Riboflavin kinase and a small helical binder: judging each swap

The target is riboflavin kinase from Archaea.

Target sequence: MSPIIKVTGNVVTGVNKGSYYVRVYSDEIKKILGSEPYYGTLNVMVSEDDYNKVKSYAKGVIKGFERYGKKFYDVFYLRCRVKNVDGIIVFPTMGGHKNVLEIILPQKIDVKVGEEVSIEVYANDFA

Starting binder sequence: MTIREDFLFFLNIADISEEEKEELLRRFFELEEMIERGEDVEEIKKKQKELIRYLFDKIDAAFS

Modelled complex:
Amino acid sequence: MSPIIKVTGNVVTGVNKGSYYVRVYSDEIKKILGSEPYYGTLNVMVSEDDYNKVKSYAKGVIKGFERYGKKFYDVFYLRCRVKNVDGIIVFPTMGGHKNVLEIILPQKIDVKVGEEVSIEVYANDFA
Amino acid sequence: MTIREDFLFFLNIADISEEEKEELLRRFFELEEMIERGEDVEEIKKKQKELIRYLFDKIDAAFS
């Protein structure tokens, strides 16, 4: 069983960028989640220290591919749980938001912008 | 996901005018009708993929 790390942060406004990438990578995300993802991201702002710590454990890899003539790059991830819903935190090779954990879930959860949430992060050491 | 499902999804989120969305929608479905009539399926599918690539370019431009 992977080590569990708990971090706390505040929900911030999502952007269309999340739904775009979730759709593009959806075939691989479905395999990882075991179900269809919600086409969007839960975005949680955390401290810089917590962000860097979580990112350092992101050993899961969605390999890049070419789709419709465009190159999409590797996305690193690790598994998490938020409000008893299992999901993944993603760290794209290109882009990202400073100190914001981007979380993909199989369902939309009932949270509001500004709400404090706790994330159980499963450090993946299967690399 | 089918090419049609992808097109509709990316069309919806692209940062382009409603007039342009309507024009691209017309073009995509004209290409589908051409496939159903048995025209050059490979070339027509290539044109459908080019429409999706155009949407990718518009989405990328809005985020940069």

Every structure here is computed, and so is every verdict on binding; nothing has been measured in a laboratory.

1. The starting design is the current lead. Would you expect E5->Q together with F9->E to help this binder engage the target? Prediction: No, the pair should hinder engagement, and by a large margin. Both positions are in the binder's first helix. In the lead, E5 uses its backbone to hydrogen-bond to the target's R23, while the F9 ring lies against the target's S19, R23 and Y39. With both swaps made, the model no longer offers a placement it trusts, so there are no new contacts to read. A plausible reason is that a charged glutamate cannot replace the broad, greasy surface of phenylalanine. The two swaps come together, however, so neither can be blamed alone. The starting design stays the lead.

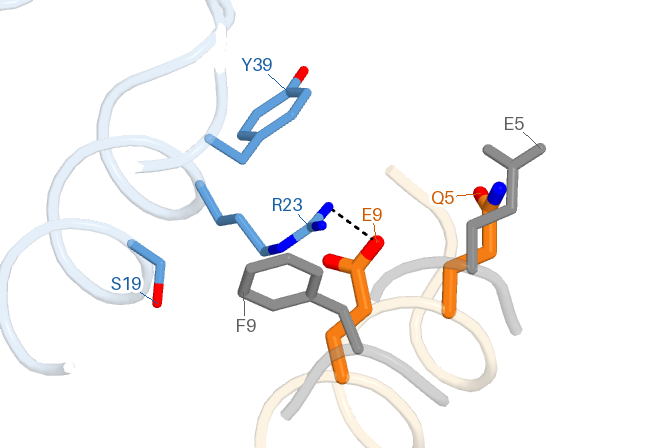
Close-up of E5->Q and F9->E, with the old side chains in gray, the new ones in orange and the target's S19, R23 and Y39 in blue. Each close-up shows one of several predicted models, with close polar atoms joined by dashes; some don't hold up in repeat predictions, and the text doesn't count them.

2. Tag the R53->Q plus F56->E variant of the current lead with one of: better, worse, tie. Prediction: Worse, and far worse. Both residues are in the binder's third helix. R53 starts with a side-chain hydrogen bond to the backbone of the target's G69 and also touches K70; Q53 bonds to the backbone of Y68 instead and rests on that residue. F56 starts in the middle of a cluster made by the target's Y20, Y68, K70 and F72. E56 keeps Y20 and K70, adding a hydrogen bond to Y20, but loses Y68 and F72. Elsewhere, the binder's D60 gains a salt bridge to the target's K17, and F10 loses its contact with R23. New polar contacts apparently don't make up for the lost aromatic surface at 56, though the share owed to R53->Q is unknown. The lead is unchanged.

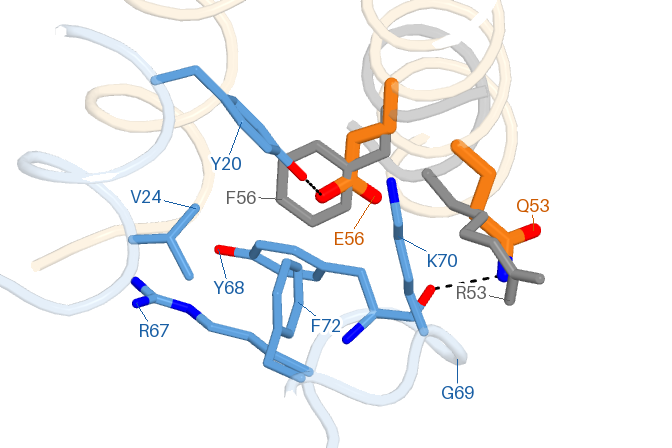
Close-up of R53->Q and F56->E, with the target's Y20, V24, R67, Y68, G69, K70 and F72.

3. Predict the consequence of D6->L and F10->V, made together on the current lead, for target engagement. Prediction: Probably much weaker engagement. Both residues are in the first helix. D6 forms salt bridges with two target arginines, R23 and R67, and a hydrogen bond with Y68. F10 sits against the target's Y20, R23 and V24. The variant gives no reliable pose, so what L6 and V10 would touch is unknown. Leucine has no charge to offer the arginines, and valine is much smaller than phenylalanine; either loss could matter, and this design cannot separate them. The lead stays as it was.

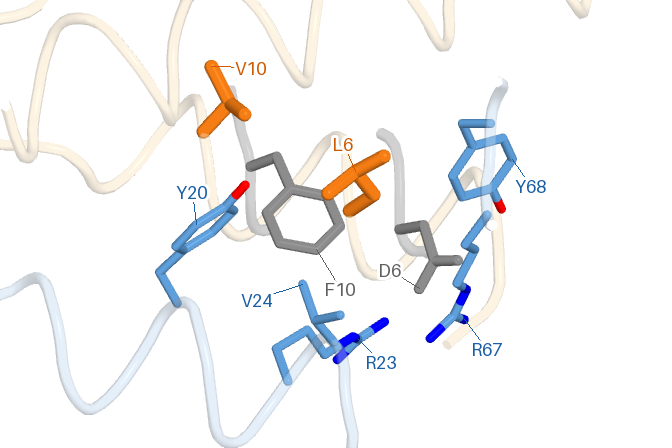
Close-up of D6->L and F10->V, the variant laid onto the earlier design's pose, with the target's Y20, R23, V24, R67 and Y68.

4. I'd welcome your opinion on whether M34->K, R53->N and A62->S, added together to the current lead, push the affinity of the binder up or down. Prediction: Up. M34, in the second helix, and A62, in the third, have no lasting contact with the target before or after the change. R53 does: it gives up its hydrogen bond to the backbone of the target's G69 and its contact with K70, and N53 makes a side-chain hydrogen bond to the backbone of Y68 instead. The binder's F63 also gains contact with the target's Y20. One possible reason is that neutral asparagine removes a positive charge from beside the target's positive K70. Since three swaps arrive at once, the credit remains shared. All three are carried forward, and this variant becomes the current lead.

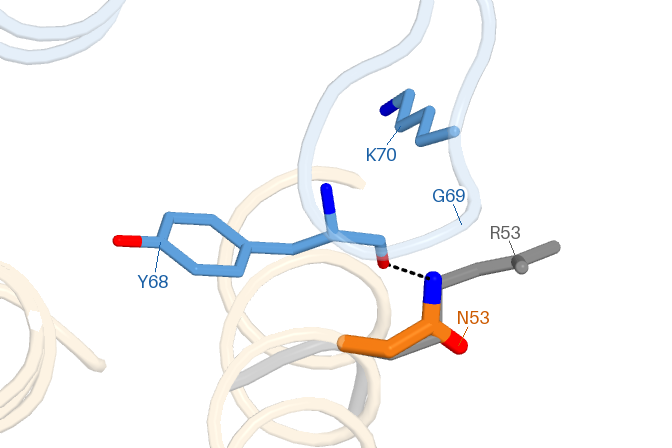
Close-up of R53->N, with the target's Y68, G69 and K70.

5. Is the combination of I3->K and F10->L tolerated by the current lead without loss of affinity? Prediction: No, affinity is lost, and heavily. I3 and F10 both belong to the first helix. I3 rests against the target's Y68, and F10 against Y20, R23 and V24. No believable pose comes back for the variant, so its contacts cannot be compared. Lysine puts a charge where a greasy side chain met an aromatic ring, and leucine keeps the greasiness of F10 but not its ring. Either change may contribute. Neither is kept.

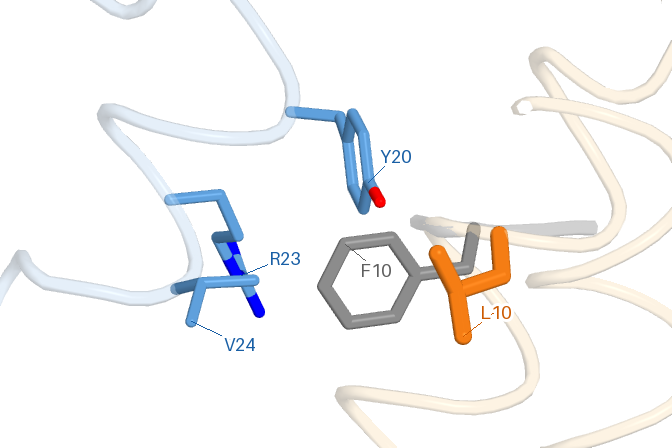
Close-up of F10->L, with the target's Y20, R23 and V24.

6. Would you expect D6->P, I52->Q and F63->H, all placed on the current lead, to help this binder engage the target? Prediction: No, they should hinder engagement strongly. D6, in the first helix, pairs with the target's R23 and R67. I52, in the third helix, lies on Y68, and F63, near the end of that helix, covers N16, K17 and Y20. The model finds no dependable arrangement for the variant. Proline, like leucine at this position earlier, has no negative charge for the arginines, which may be part of the trouble. With three contact residues altered at once, the damage cannot be assigned. The lead holds.

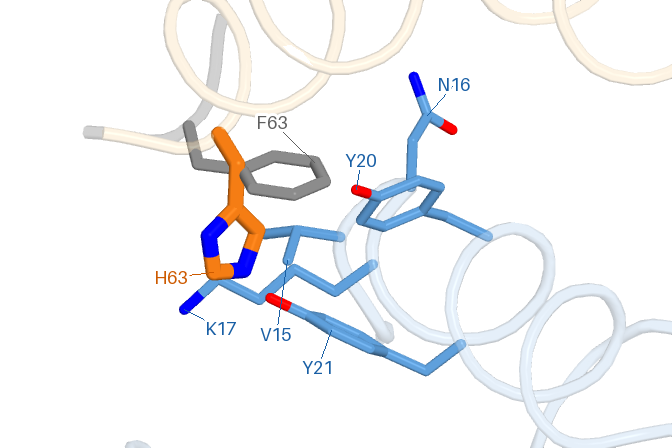
Close-up of F63->H, the variant laid onto the earlier design's pose, with the target's V15, N16, K17, Y20 and Y21.

7. Tag the I35->V plus D60->E variant of the current lead with one of: better, worse, tie. Prediction: Better. I35, in the second helix, has no steady contact with the target, and neither does V35. D60, in the third helix, forms a salt bridge with the target's K70. E60 keeps that bridge, touches both Y20 and K70, and adds a hydrogen bond to Y20. Other binder residues gain contacts as well: the backbone of I13 bonds to the target's N16, D57 forms a salt bridge with K70, and F63 reaches Y21. Glutamate has the same charge as aspartate on a longer side chain, which probably helps it serve both neighbors. The contacts point to position 60, but the swaps are not tested apart. Both are carried forward in the new current lead.

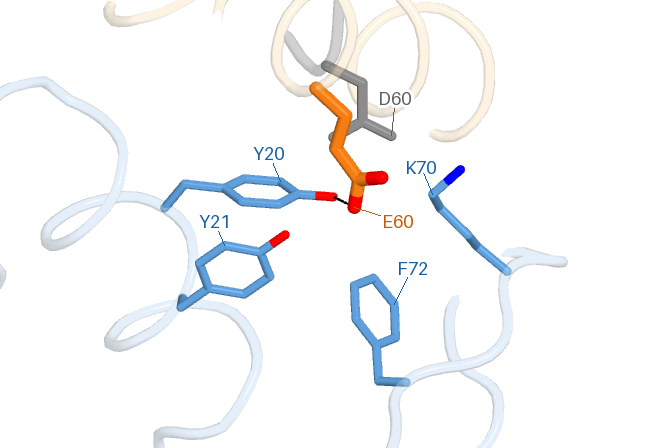
Close-up of D60->E, with the target's Y20, Y21, K70 and F72.

8. Predict the consequence of E5->Q and I13->F, made together on the current lead, for target engagement. Prediction: Probably weaker engagement, though not a collapse. Both swaps are in the first helix. Q5 keeps the backbone hydrogen bond to the target's R23 that E5 makes. F13 touches more of the target than I13 does, adding N16 and S19 to Y20, but the backbone bond from position 13 to N16 disappears. The binder's F9 also loses S19, while N53 gains a side-chain bond to the backbone of G69. Phenylalanine is bulkier than isoleucine and may fit less comfortably here, but the contacts are mixed and don't settle the matter. The lead is kept as it was.

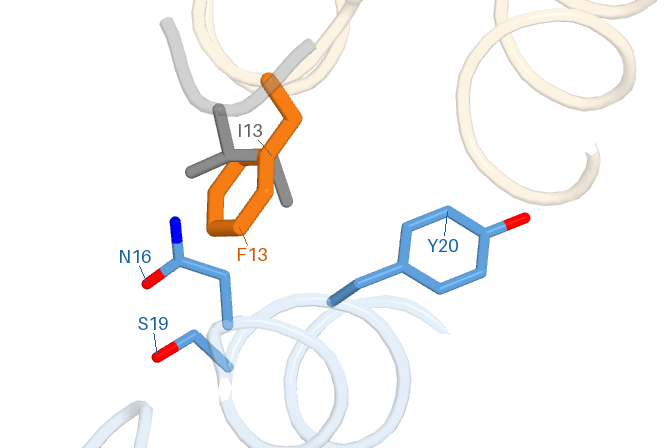
Close-up of I13->F, with the target's N16, S19 and Y20.

9. I'd welcome your opinion on whether I44->S and S64->N, tried together on the current lead, push the affinity of the binder up or down. Prediction: Neither direction, it seems. I44 is in the third helix and S64 is the last residue of the chain, in a loop. Neither has a steady contact with the target, and their replacements don't find one. With nothing at the interface altered, a level result is unsurprising. The lead does not change.

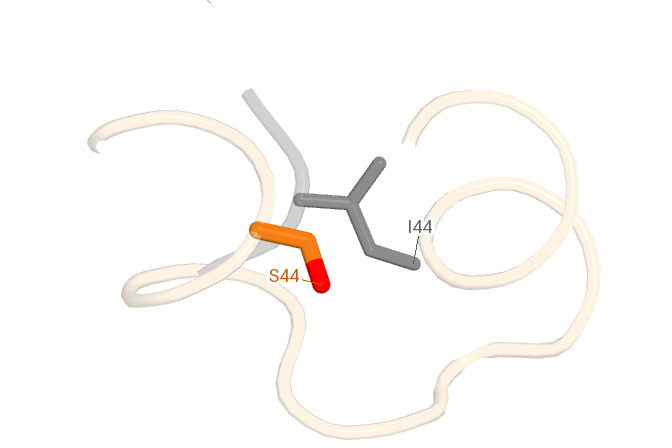
Close-up of I44->S, where no target residue is close enough to be drawn.

10. Is the set M1->P, I13->L and S64->N tolerated by the current lead without loss of affinity? Prediction: Yes, tolerated with affinity about unchanged. M1, in the loop before the first helix, touches the target's R23, and P1 does the same. At position 13, leucine gives up the backbone bond to the target's N16 but lies against N16, S19 and Y20, where isoleucine reached only Y20 with its side chain. N64, like S64, touches nothing. Leucine and isoleucine are equally greasy and alike in size, which may be why this exchange costs so little. The set brings no gain, so the lead stays.

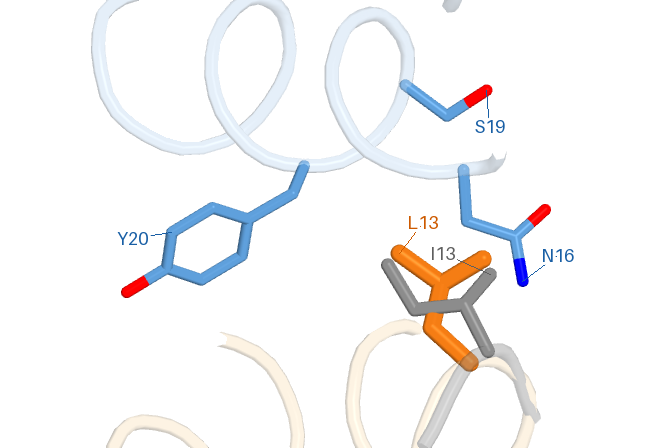
Close-up of I13->L, with the target's N16, S19 and Y20.

11. Would you expect I13->L with E33->R, made on the current lead, to help this binder engage the target? Prediction: No, engagement seems unaffected. L13 again trades the backbone bond to the target's N16 for contact with N16, S19 and Y20. E33, in the second helix, is away from the target, and so is R33, despite the reversed charge. The binder's N53 gains a side-chain bond to the backbone of G69, with no visible benefit overall. One greasy side chain seems to do about as well as the other at position 13. Nothing is carried forward.

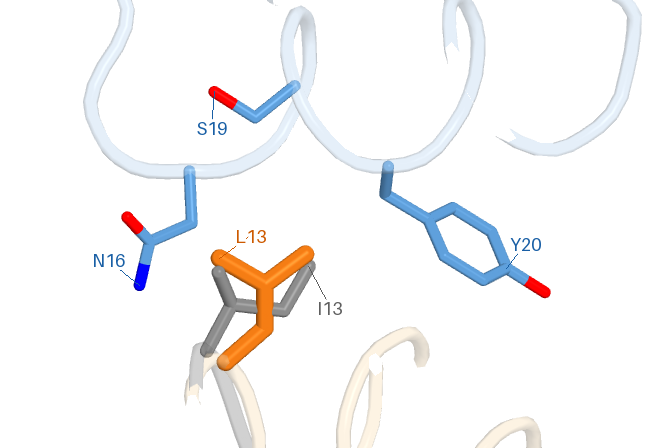
Close-up of I13->L in the variant that also has E33->R, with the target's N16, S19 and Y20.

12. Tag the F9->L plus F63->L variant of the current lead with one of: better, worse, tie. Prediction: Worse, by a wide margin. F9, in the first helix, lies against the target's S19, R23 and Y39. F63, in the third, covers N16, K17, Y20 and Y21. Once both are leucine, the model has no pose it can stand behind. Leucine is greasy but smaller and has no ring, so greasiness alone may not be enough at one or both sites. Which of them matters more is left open. The lead remains.

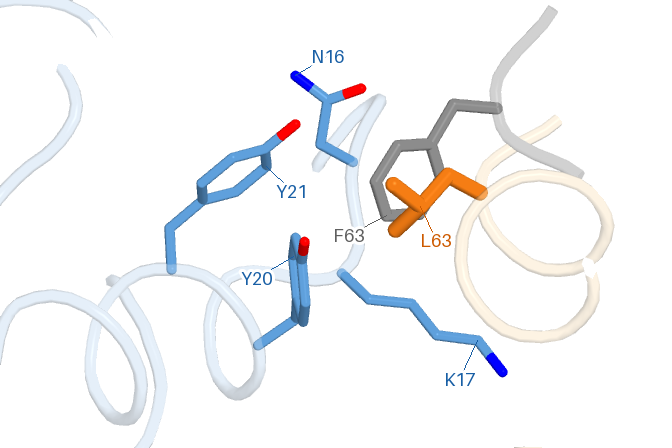
Close-up of F63->L, with the target's N16, K17, Y20 and Y21.

13. Predict the consequence of I3->F, K49->R and F56->K, made together on the current lead, for target engagement. Prediction: Probably much weaker engagement. I3 in the first helix and K49 in the third both rest on the target's Y68. F56 fills the space among Y20, Y68, K70 and F72. The variant returns no trustworthy pose. Lysine, like the glutamate tried earlier at 56, lacks an aromatic ring, so losing that ring is a likelier explanation than the sign of the charge. The milder-looking changes at 3 and 49 cannot be cleared, though, because they are never seen without F56->K. All three are dropped.

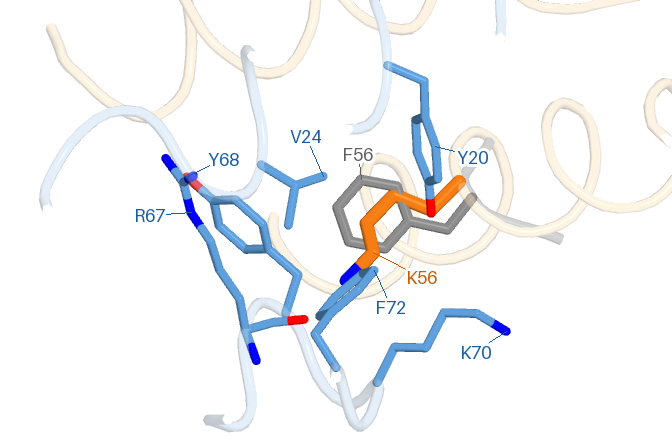
Close-up of F56->K, the variant laid onto the earlier design's pose, with the target's Y20, V24, R67, Y68, K70 and F72.

14. I'd welcome your opinion on whether M1->E and F63->Y, made on the current lead, push the affinity of the binder up or down. Prediction: Down, though not drastically. E1 loses the contact that M1 has with the target's R23, even though opposite charges could in principle attract. Y63 keeps N16, K17 and Y20 and adds a side-chain hydrogen bond to the backbone of K17, but loses Y21. The binder's I13 also loses its backbone bond to N16. Tyrosine keeps the ring, which may explain why the pose survives; the drop itself could come from either swap. The lead is unaltered.

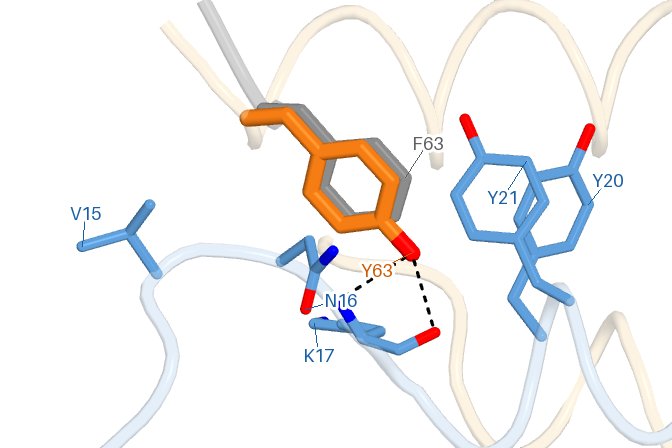
Close-up of F63->Y, with the target's V15, N16, K17, Y20 and Y21.

15. Is the trio I3->N, I59->A and F63->L tolerated by the current lead without loss of affinity? Prediction: No, affinity is lost, and severely. I3 lies on the target's Y68, I59 in the third helix lies on Y20, and F63 spans N16, K17, Y20 and Y21. No pose for the variant earns confidence. Each replacement is smaller or more polar than the residue it removes, so a loss of greasy contact is the likely common thread. How much each one costs is not known. None is kept.

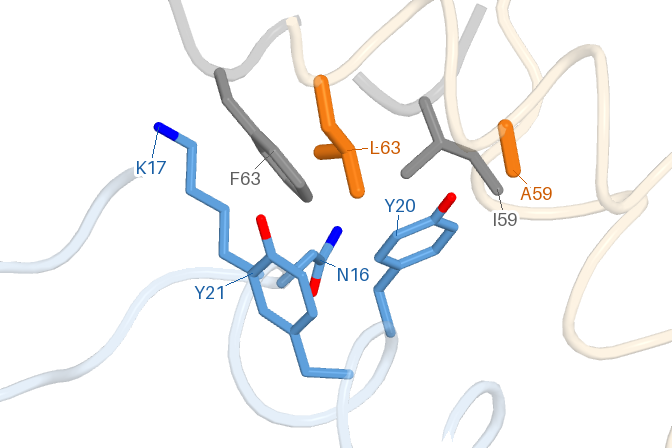
Close-up of I59->A and F63->L, with the target's N16, K17, Y20 and Y21.

16. Would you expect E5->D, I52->E and I59->E, combined on the current lead, to help this binder engage the target? Prediction: No, they should hinder engagement badly. E5 bonds to the target's R23 through its backbone, and aspartate at least preserves the charge. I52 and I59, both in the third helix, meet the rings of Y68 and Y20. The model gives no secure placement for the variant. Putting charged glutamates where greasy side chains met aromatic rings is the likeliest cause, although E5->D is not ruled out. The lead stands.

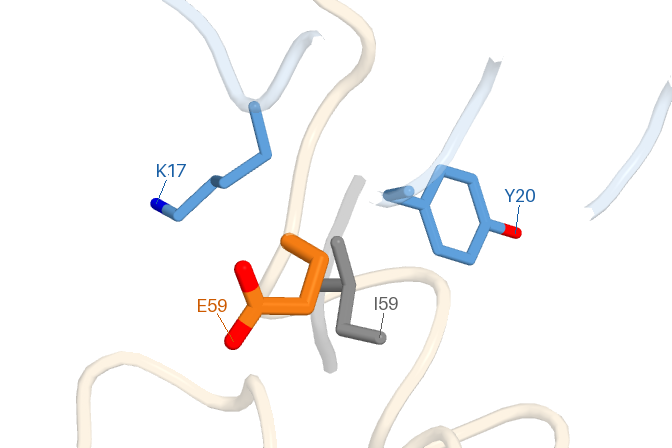
Close-up of I59->E, with the target's K17 and Y20.

17. Tag the F10->E, I52->E and F56->E variant of the current lead with one of: better, worse, tie. Prediction: Worse, and far worse. F10 belongs to the first helix and touches the target's Y20, R23 and V24. I52 and F56, in the third, cover Y68 and the group Y20, Y68, K70 and F72. Again no pose can be relied on. Three greasy side chains become three negative charges, which probably strips away much of the contact with the target's rings. The individual costs stay hidden. The lead is unchanged.

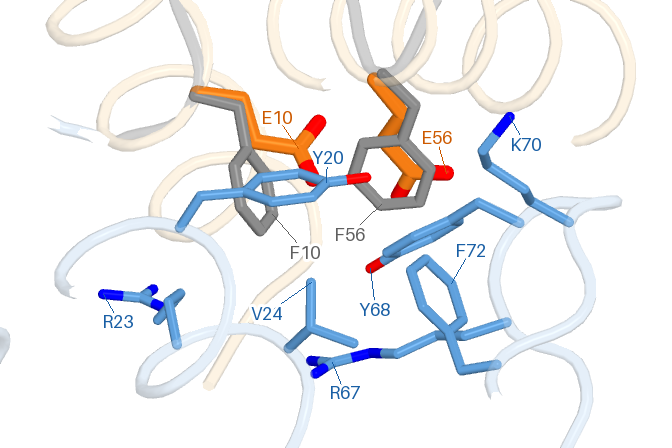
Close-up of F10->E and F56->E, the variant laid onto the earlier design's pose, with the target's Y20, R23, V24, R67, Y68, K70 and F72.

18. Predict the consequence of N53->M and E60->K, made together on the current lead, for target engagement. Prediction: Probably much weaker engagement. Both are in the third helix. N53 bonds through its side chain to the backbone of the target's Y68, and E60 pairs with K70 and bonds to Y20. The variant has no pose worth trusting. Lysine at 60 would face the target's lysine, and like charges repel, which is a reasonable suspicion. Methionine also cannot make asparagine's side-chain hydrogen bond, so the blame may be shared. Neither swap is carried forward.

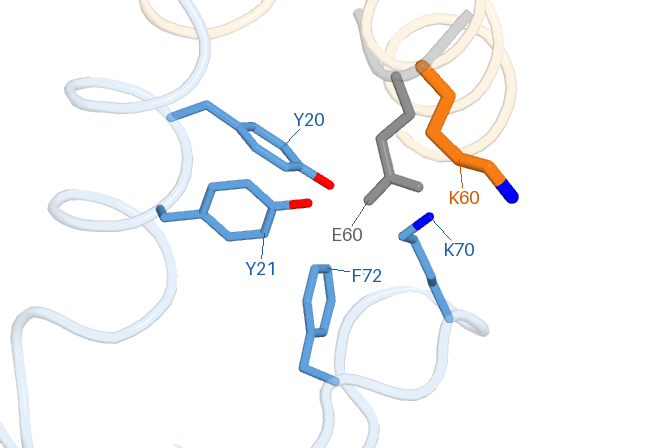
Close-up of E60->K, with the target's Y20, Y21, K70 and F72.

The overall best is therefore the lead set by design 7. It differs from the starting binder by M34->K, I35->V, R53->N, D60->E and A62->S, and is predicted to be far better than that start.

Final binder sequence: MTIREDFLFFLNIADISEEEKEELLRRFFELEEKVERGEDVEEIKKKQKELINYLFDKIEASFS

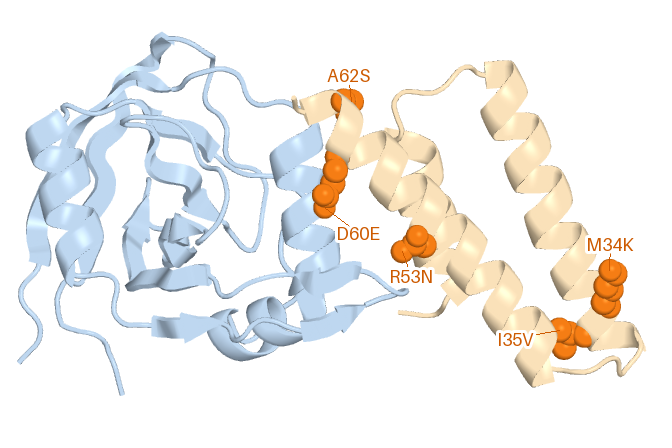
The whole final complex, with the target in pale blue, the binder in pale orange and the side chains that differ from the start as orange spheres.

What does this target want from a binder? The predictions favor two helices, the first and third, that set greasy side chains against the target's Y20 and Y68 and charged ones beside its basic residues. F9, F10, F56 and F63 carry much of the contact, and the predictions favor keeping them aromatic. Every non-aromatic replacement tried there belongs to a variant that fares far worse, and so does histidine at 63. Tyrosine at 63 belongs to a milder loss. I3, I52 and I59 are best left as they are, since polar or charged replacements appear only in failing combinations, as do phenylalanine at 3 and alanine at 59. Position 13 is more forgiving: leucine twice matches isoleucine, while phenylalanine comes with a loss.

Charge needs matching. An acid at 6 suits the target's R23 and R67, and an acid at 60 suits K70, with glutamate favored over aspartate; a lysine there is best avoided. At 53, a small polar asparagine that can bond to the backbone of Y68 is favored over arginine, though it was only tested alongside other swaps. Positions 34, 35, 44, 62 and 64 don't touch the target, so changes there have little visible reason to matter at the interface. Most of these lessons come from swaps made in groups, so they are best held as strong hints, to be checked one swap at a time.